An arginine on a short stretch of helix sits at the center of this binding site, on a bacterial DUF5666 domain-containing protein. The binder is an antibody Fv, edited here in a series of designs, each built on the current lead. Nothing is synthesized or tested: the structures and binding effects are all predictions.

The target: MTHSSAYRRFLWFLALLLLVSCGGHGSGTGSQPDDAVSLIGQVLSVEDMSPVDGGITITVRSDAGAEEILLFPSLFTYPPPDDETLRLYQIVRQLKPGDRIRATGQPAEEGLRLESLVILPPF

The starting antibody: VH: QVKLVQSGAEVKKPGASVKVSCKASGYTFIKYYAAWVRQAPGQGLEWIGEILPGYSLTNYAQKFQGRATMTADTSTSTVYMELSSLRSEDTAVYYCARTPLTSMDMAVWGQGTTVTVSS VL: DIQMTQSPSSLSASVGDRVTITCQASQDINLALNWYQQKPGKAPKLLIYYADNLESGVPSRFSGSGSGTDYTFTISSLQPEDIATYYCQQDRTLPVTFGGGTKVEIK

Backbone model:
């Protein structure tokens, strides 16, 4: 097990946040509601983490070249997922390695908490 | 040991309904889709739809919208597929299969249930 | 819906022959393609998932390849127990769709 992948994702996150906020005049912080991150990239893997009571973990190579983790929450929670989460899941269910995507989400400790996802046409 | 066991053969008249059951064991029932696939005599495989138990989150092929209804009973780890307004062309073997949350490959299948529709 | 065109519909080959079956999707499915074997009176058995990954316990004489819309299933050396009908299935989008099947027989 290596930690270099997580370190590279963390650095890429910081770079993306700076790029996203460069026209806004503010300093980006990962804790603010307006710190949502957008990325475009190619899916590397989609992993079902429900055997360890997790959600679905999507690994993406961004167009900037960094690996990012997108986090989709567990469907097996109390309270149950809301309708927006179930709608997003219908996209996630069809996601494949190699897909080109646009995603948005909130920074979190282990990656980006997914808020929106669109599967893009290939190049 | 992961296993899907289906209900027995059915003989029906045109216009009736049929309800096929599929009992799961050896895995966490609510964490997988159950898919339904049929095969008419001498014909290929035809996907009917799928259900994620617990939420009754369903997807149906357009051909079966309005005629097929899938349900699940989490207390018995059993999924059901009901097909209404039966016609002779609905004569087939009906299979249930387990698919993952993140893909639609079917690695585990029930033994099949023969449904015969004849007058 | 994504249509799957499988060919040939049937073939006969000798034990030891290389057998090739093709499957064409009506649109790019990005390797989201599975292969099944079905023997008479039995449920289908998954052999290959995501174009080229061999399911656990499946003999290595079975393989898959392809990209985009065009996919190939190969039996490198046909055995008597490989008499069956083979199906492709796209895993790209709902609804799930299958090819028409290829019946493989021994000469």

Numbering runs sequentially along each chain. H: and L: mark the antibody's heavy and light chains, and residues without a prefix belong to the target.

The arginine is R93. At the start, it forms a salt bridge with H:E50, lies against H:Y33 and H:M104, and hydrogen-bonds to the backbone of CDR-H3. The heavy chain also covers a loop carrying L75 and F76, while the light chain meets K96, P97 and D99.

In the H:S103->T design, predicted recognition of the target is about equal to that of the starting antibody, which remains the current lead. This CDR-H3 residue bonds to R93 through its backbone, and threonine does the same, which probably explains why the extra methyl matters little. Elsewhere, L:N30 loses its hydrogen bond to D99 at no evident cost.

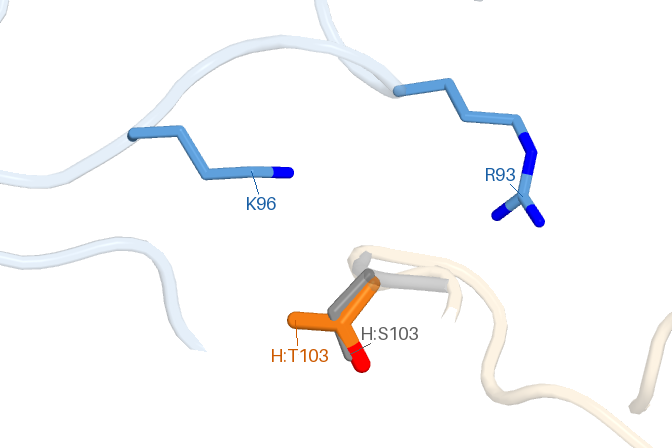
H:S103->T near R93 and K96, with the old side chain in gray, the new one in orange and target residues in blue. Dashes in these pictures mark polar contacts in a single prediction; the text follows the consensus of the predictions, so the two can differ.

Next comes H:T99->W, and predicted affinity falls sharply. The threonine, at the base of CDR-H3, only grazes R93. With tryptophan there is no reliable model of the complex, so there are no new contacts to read. Plausibly the large ring does not fit and disturbs the loop. The edit is dropped.

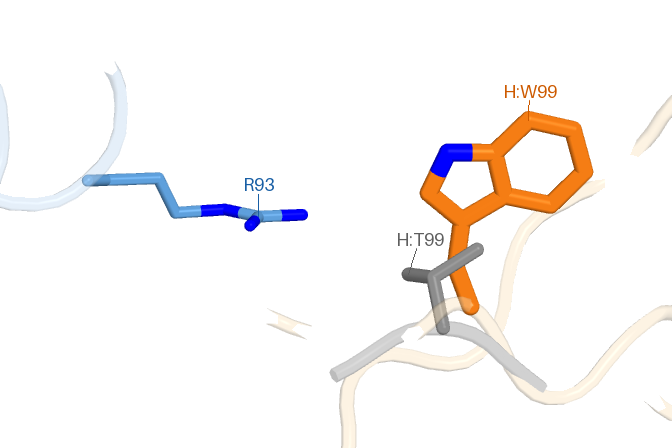
H:T99->W beside R93, with the variant laid onto the earlier design's pose.

The binder bearing H:G54->A + H:T99->S is expected to stick better than the current lead, and takes its place. In CDR-H2, the glycine has no consistent contact, whereas alanine puts a methyl against the ring of F76. Serine skims R93 much as threonine did. H:L101 gains packing on L75 and Y89, although the H:K31 salt bridge to D53 and the light chain's contacts from L:N30 and L:A32 lapse. Better nonpolar packing may be the reason, but neither edit can be credited alone.

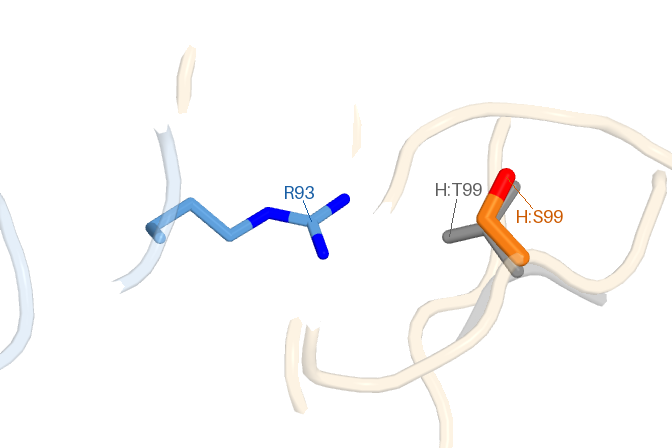
H:T99->S, shown with R93.

With H:Y55->D + L:L94->Y, modelled recognition matches the current lead's, and neither edit is kept. The CDR-H2 tyrosine bonds to the backbone of L75 and rests on L75, P81 and L86; the short, charged aspartate reaches only L86. In CDR-L3, the new tyrosine turns a glancing contact with Q94 into packing and a backbone hydrogen bond. A loss on one chain may offset a gain on the other.

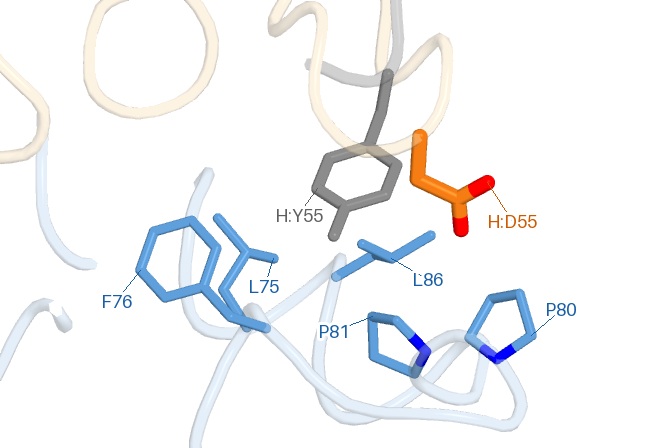
H:Y55->D among L75, F76, P80, P81 and L86.

For H:M104->W, computed affinity improves, making this the current lead. In the design it replaces, this CDR-H3 methionine packs on R93 alone, while tryptophan covers both R93 and Q94. A broad aromatic face is well suited to lying along arginine and glutamine side chains, which may explain the gain. The H:K31 salt bridge and the L:N30 hydrogen bond also return, though H:L57 leaves Y89.

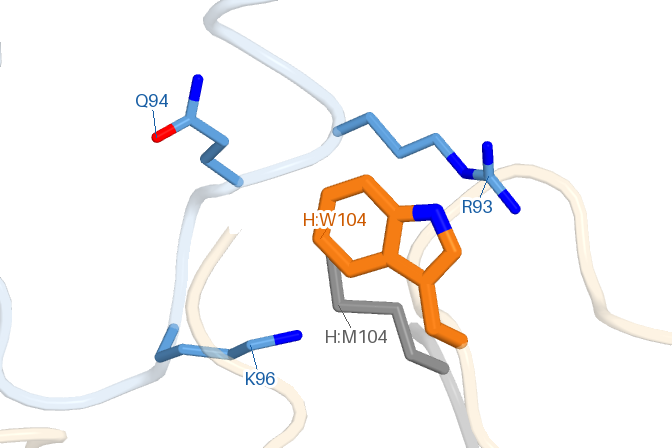
H:M104->W with R93, Q94 and K96.

The H:A54->Y binder is predicted to hold the target about as well as the current lead, so alanine stays. Both side chains pack on F76, and the much larger ring finds no additional partner. H:Y33 picks up a hydrogen bond to Y89, with no clear benefit. This spot seems to accept bulk without rewarding it.

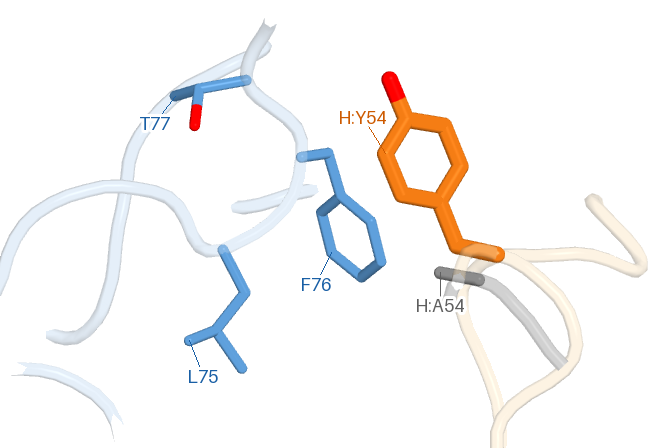
H:A54->Y next to L75, F76 and T77.

In the H:W104->R variant, predicted recognition is poorer, and the current lead keeps its tryptophan. Arginine still packs on R93 and even hydrogen-bonds to Q94, but it brings a positive charge close to that of R93. H:T102 also loses touch with D48. Repulsion and the loss of the broad ring probably outweigh the new bond.

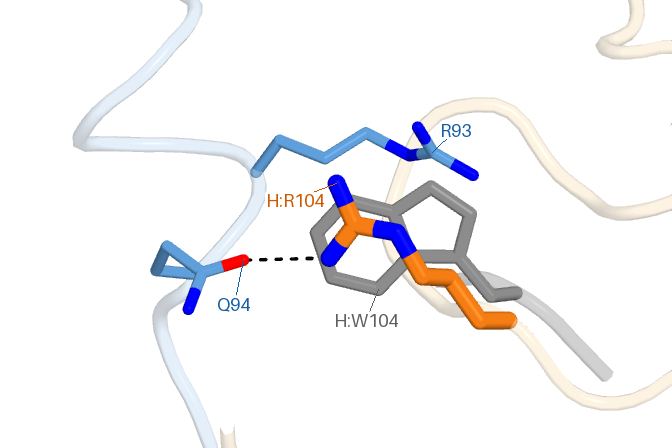
H:W104->R facing R93 and Q94.

The edit L:Y50->F raises expected affinity and is carried forward into the current lead. This CDR-L2 tyrosine lies against K96 and by now makes no hydrogen bond to the target. Phenylalanine packs on both K96 and P97, and H:K31 adds packing on S50. Removing the hydroxyl may let the ring settle more closely against the proline and the carbon chain of the lysine.

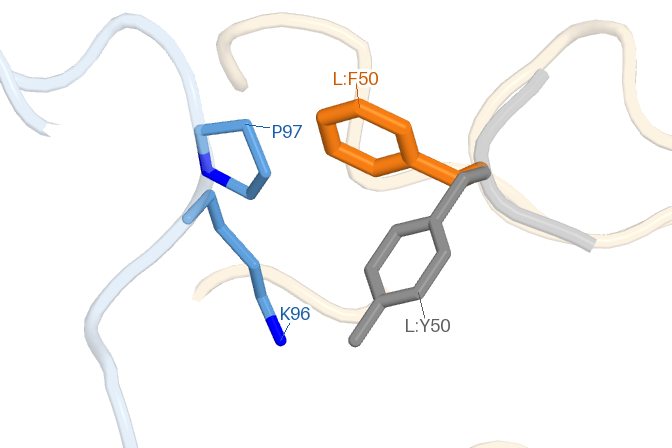
L:Y50->F alongside K96 and P97.

A binder carrying H:D105->E sticks about as well as the current lead in the model, and the edit is not retained. Neither acid makes a lasting contact with the target from this CDR-H3 position, so lengthening the side chain at the same charge presumably changes little.

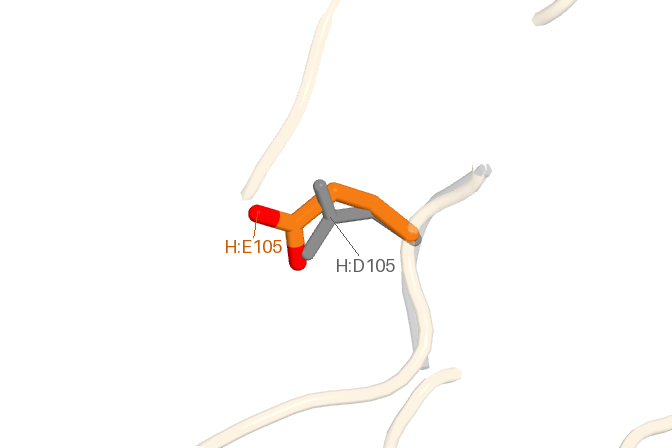
H:D105->E, with no target residue close enough to be drawn.

With H:Y33->E + H:P100->N, computed recognition is poorer than in the current lead, and both edits are discarded. The CDR-H1 tyrosine packs on Y89 and R93. Glutamate looks attractive in its place, with a salt bridge to R93 and a hydrogen bond to Y89, and asparagine preserves the proline's backbone bond to R93.

However, the neighboring H:L101 loses its backbone bonds to Y89 and R93, and new contacts from H:L52, H:N59 and H:S99 apparently do not compensate. Proline restricts the backbone, so replacing it may loosen CDR-H3, but the missing aromatic ring could matter too.

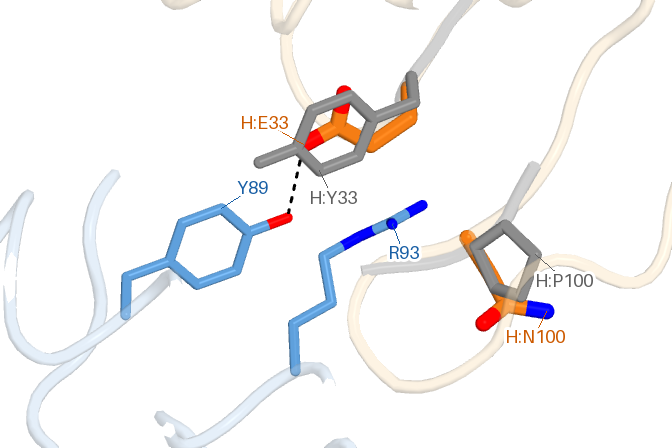
H:Y33->E + H:P100->N near Y89 and R93, with the old binder laid onto the new pose.

For H:P100->N + L:A32->I, predicted affinity is far worse, and the current lead stands. The proline's backbone bonds to R93 and the small CDR-L1 alanine sits against K96, but the variant yields no trustworthy pose to compare. Isoleucine might crowd the lysine. Both designs that remove this proline fare worse, which casts suspicion on that edit, though it is never made alone.

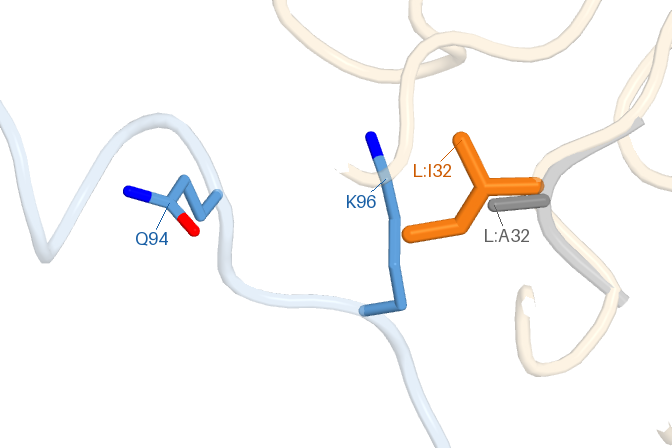
L:A32->I near Q94 and K96, with the variant laid onto the earlier design's pose.

The binder with H:L57->R is expected to stick less well than the current lead, so leucine stays. It only brushes Q90 from CDR-H2, and arginine only brushes L86 and Q90. These faint contacts do not explain the decline.

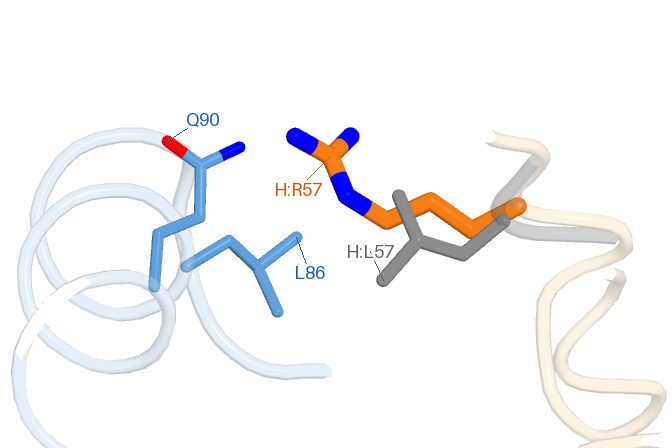
H:L57->R near L86 and Q90, with the old binder laid onto the new pose.

In the L:N30->D design, modelled recognition is weaker, and the edit is set aside. The CDR-L1 asparagine hydrogen-bonds to D99, whereas aspartate puts one negative charge beside another. Earlier designs lose this bond without falling behind, so repulsion is the likelier cause.

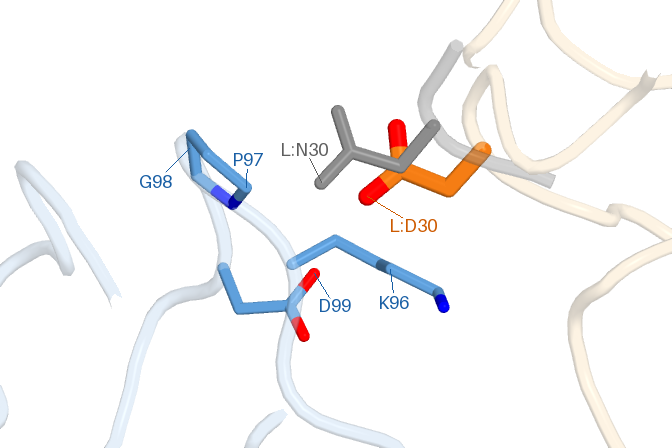
L:N30->D with K96, P97, G98 and D99.

With L:D28->N, predicted affinity is maintained, and the current lead is unchanged. The CDR-L1 aspartate rests on P122, near the end of the target's chain, and asparagine only skims it. Neither that contact nor the charge seems to count for much.

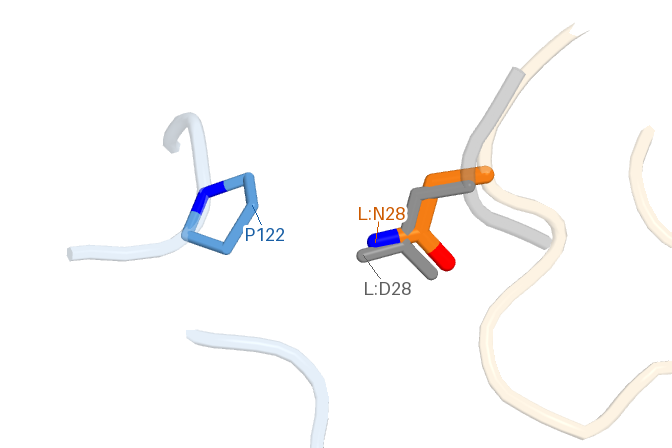
L:D28->N next to P122.

The best design overall carries H:G54->A + H:T99->S + H:M104->W + L:Y50->F. It is predicted to bind far better than the starting antibody, with a confidently modelled interface.

Its sequence: VH: QVKLVQSGAEVKKPGASVKVSCKASGYTFIKYYAAWVRQAPGQGLEWIGEILPAYSLTNYAQKFQGRATMTADTSTSTVYMELSSLRSEDTAVYYCARSPLTSWDMAVWGQGTTVTVSS VL: DIQMTQSPSSLSASVGDRVTITCQASQDINLALNWYQQKPGKAPKLLIYFADNLESGVPSRFSGSGSGTDYTFTISSLQPEDIATYYCQQDRTLPVTFGGGTKVEIK

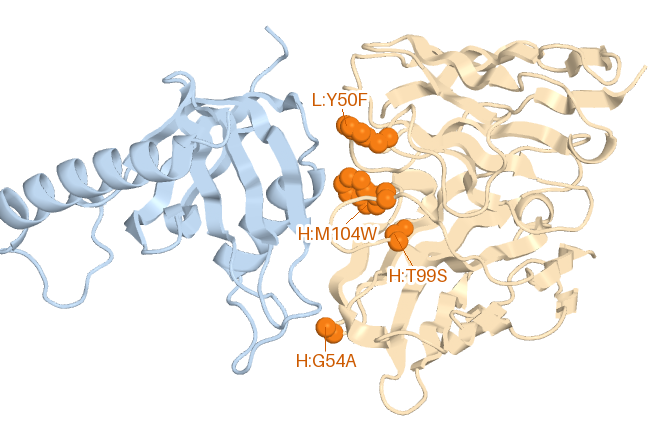
The whole final complex, with the target in pale blue, the binder in pale orange and side chains that differ from the start as orange spheres.

The predictions favor a binder built around R93: an acid at H:E50 to pair with it, aromatic rings at H:Y33 and H:W104 to cover it and its helical neighbors, and a CDR-H3 whose backbone bonds to it. That loop does best with a small residue at H:99 and, tentatively, with proline at H:100. Nearby, H:L101 and H:A54 supply nonpolar packing on F76, H:Y55 covers L75, P80 and P81, H:T102 rests on V46, D48 and I56, and H:K31 pairs with D53.

On the light chain, the models favor a plain phenyl ring at L:50 over K96 and P97, with opposite charges facing the target's own: L:D91 to K96 and L:R92 to D99. A neutral hydrogen-bonding side chain suits L:30. They disfavor a large ring at H:99, arginine at H:57 or H:104, an acid beside D99, and possibly extra bulk at L:32.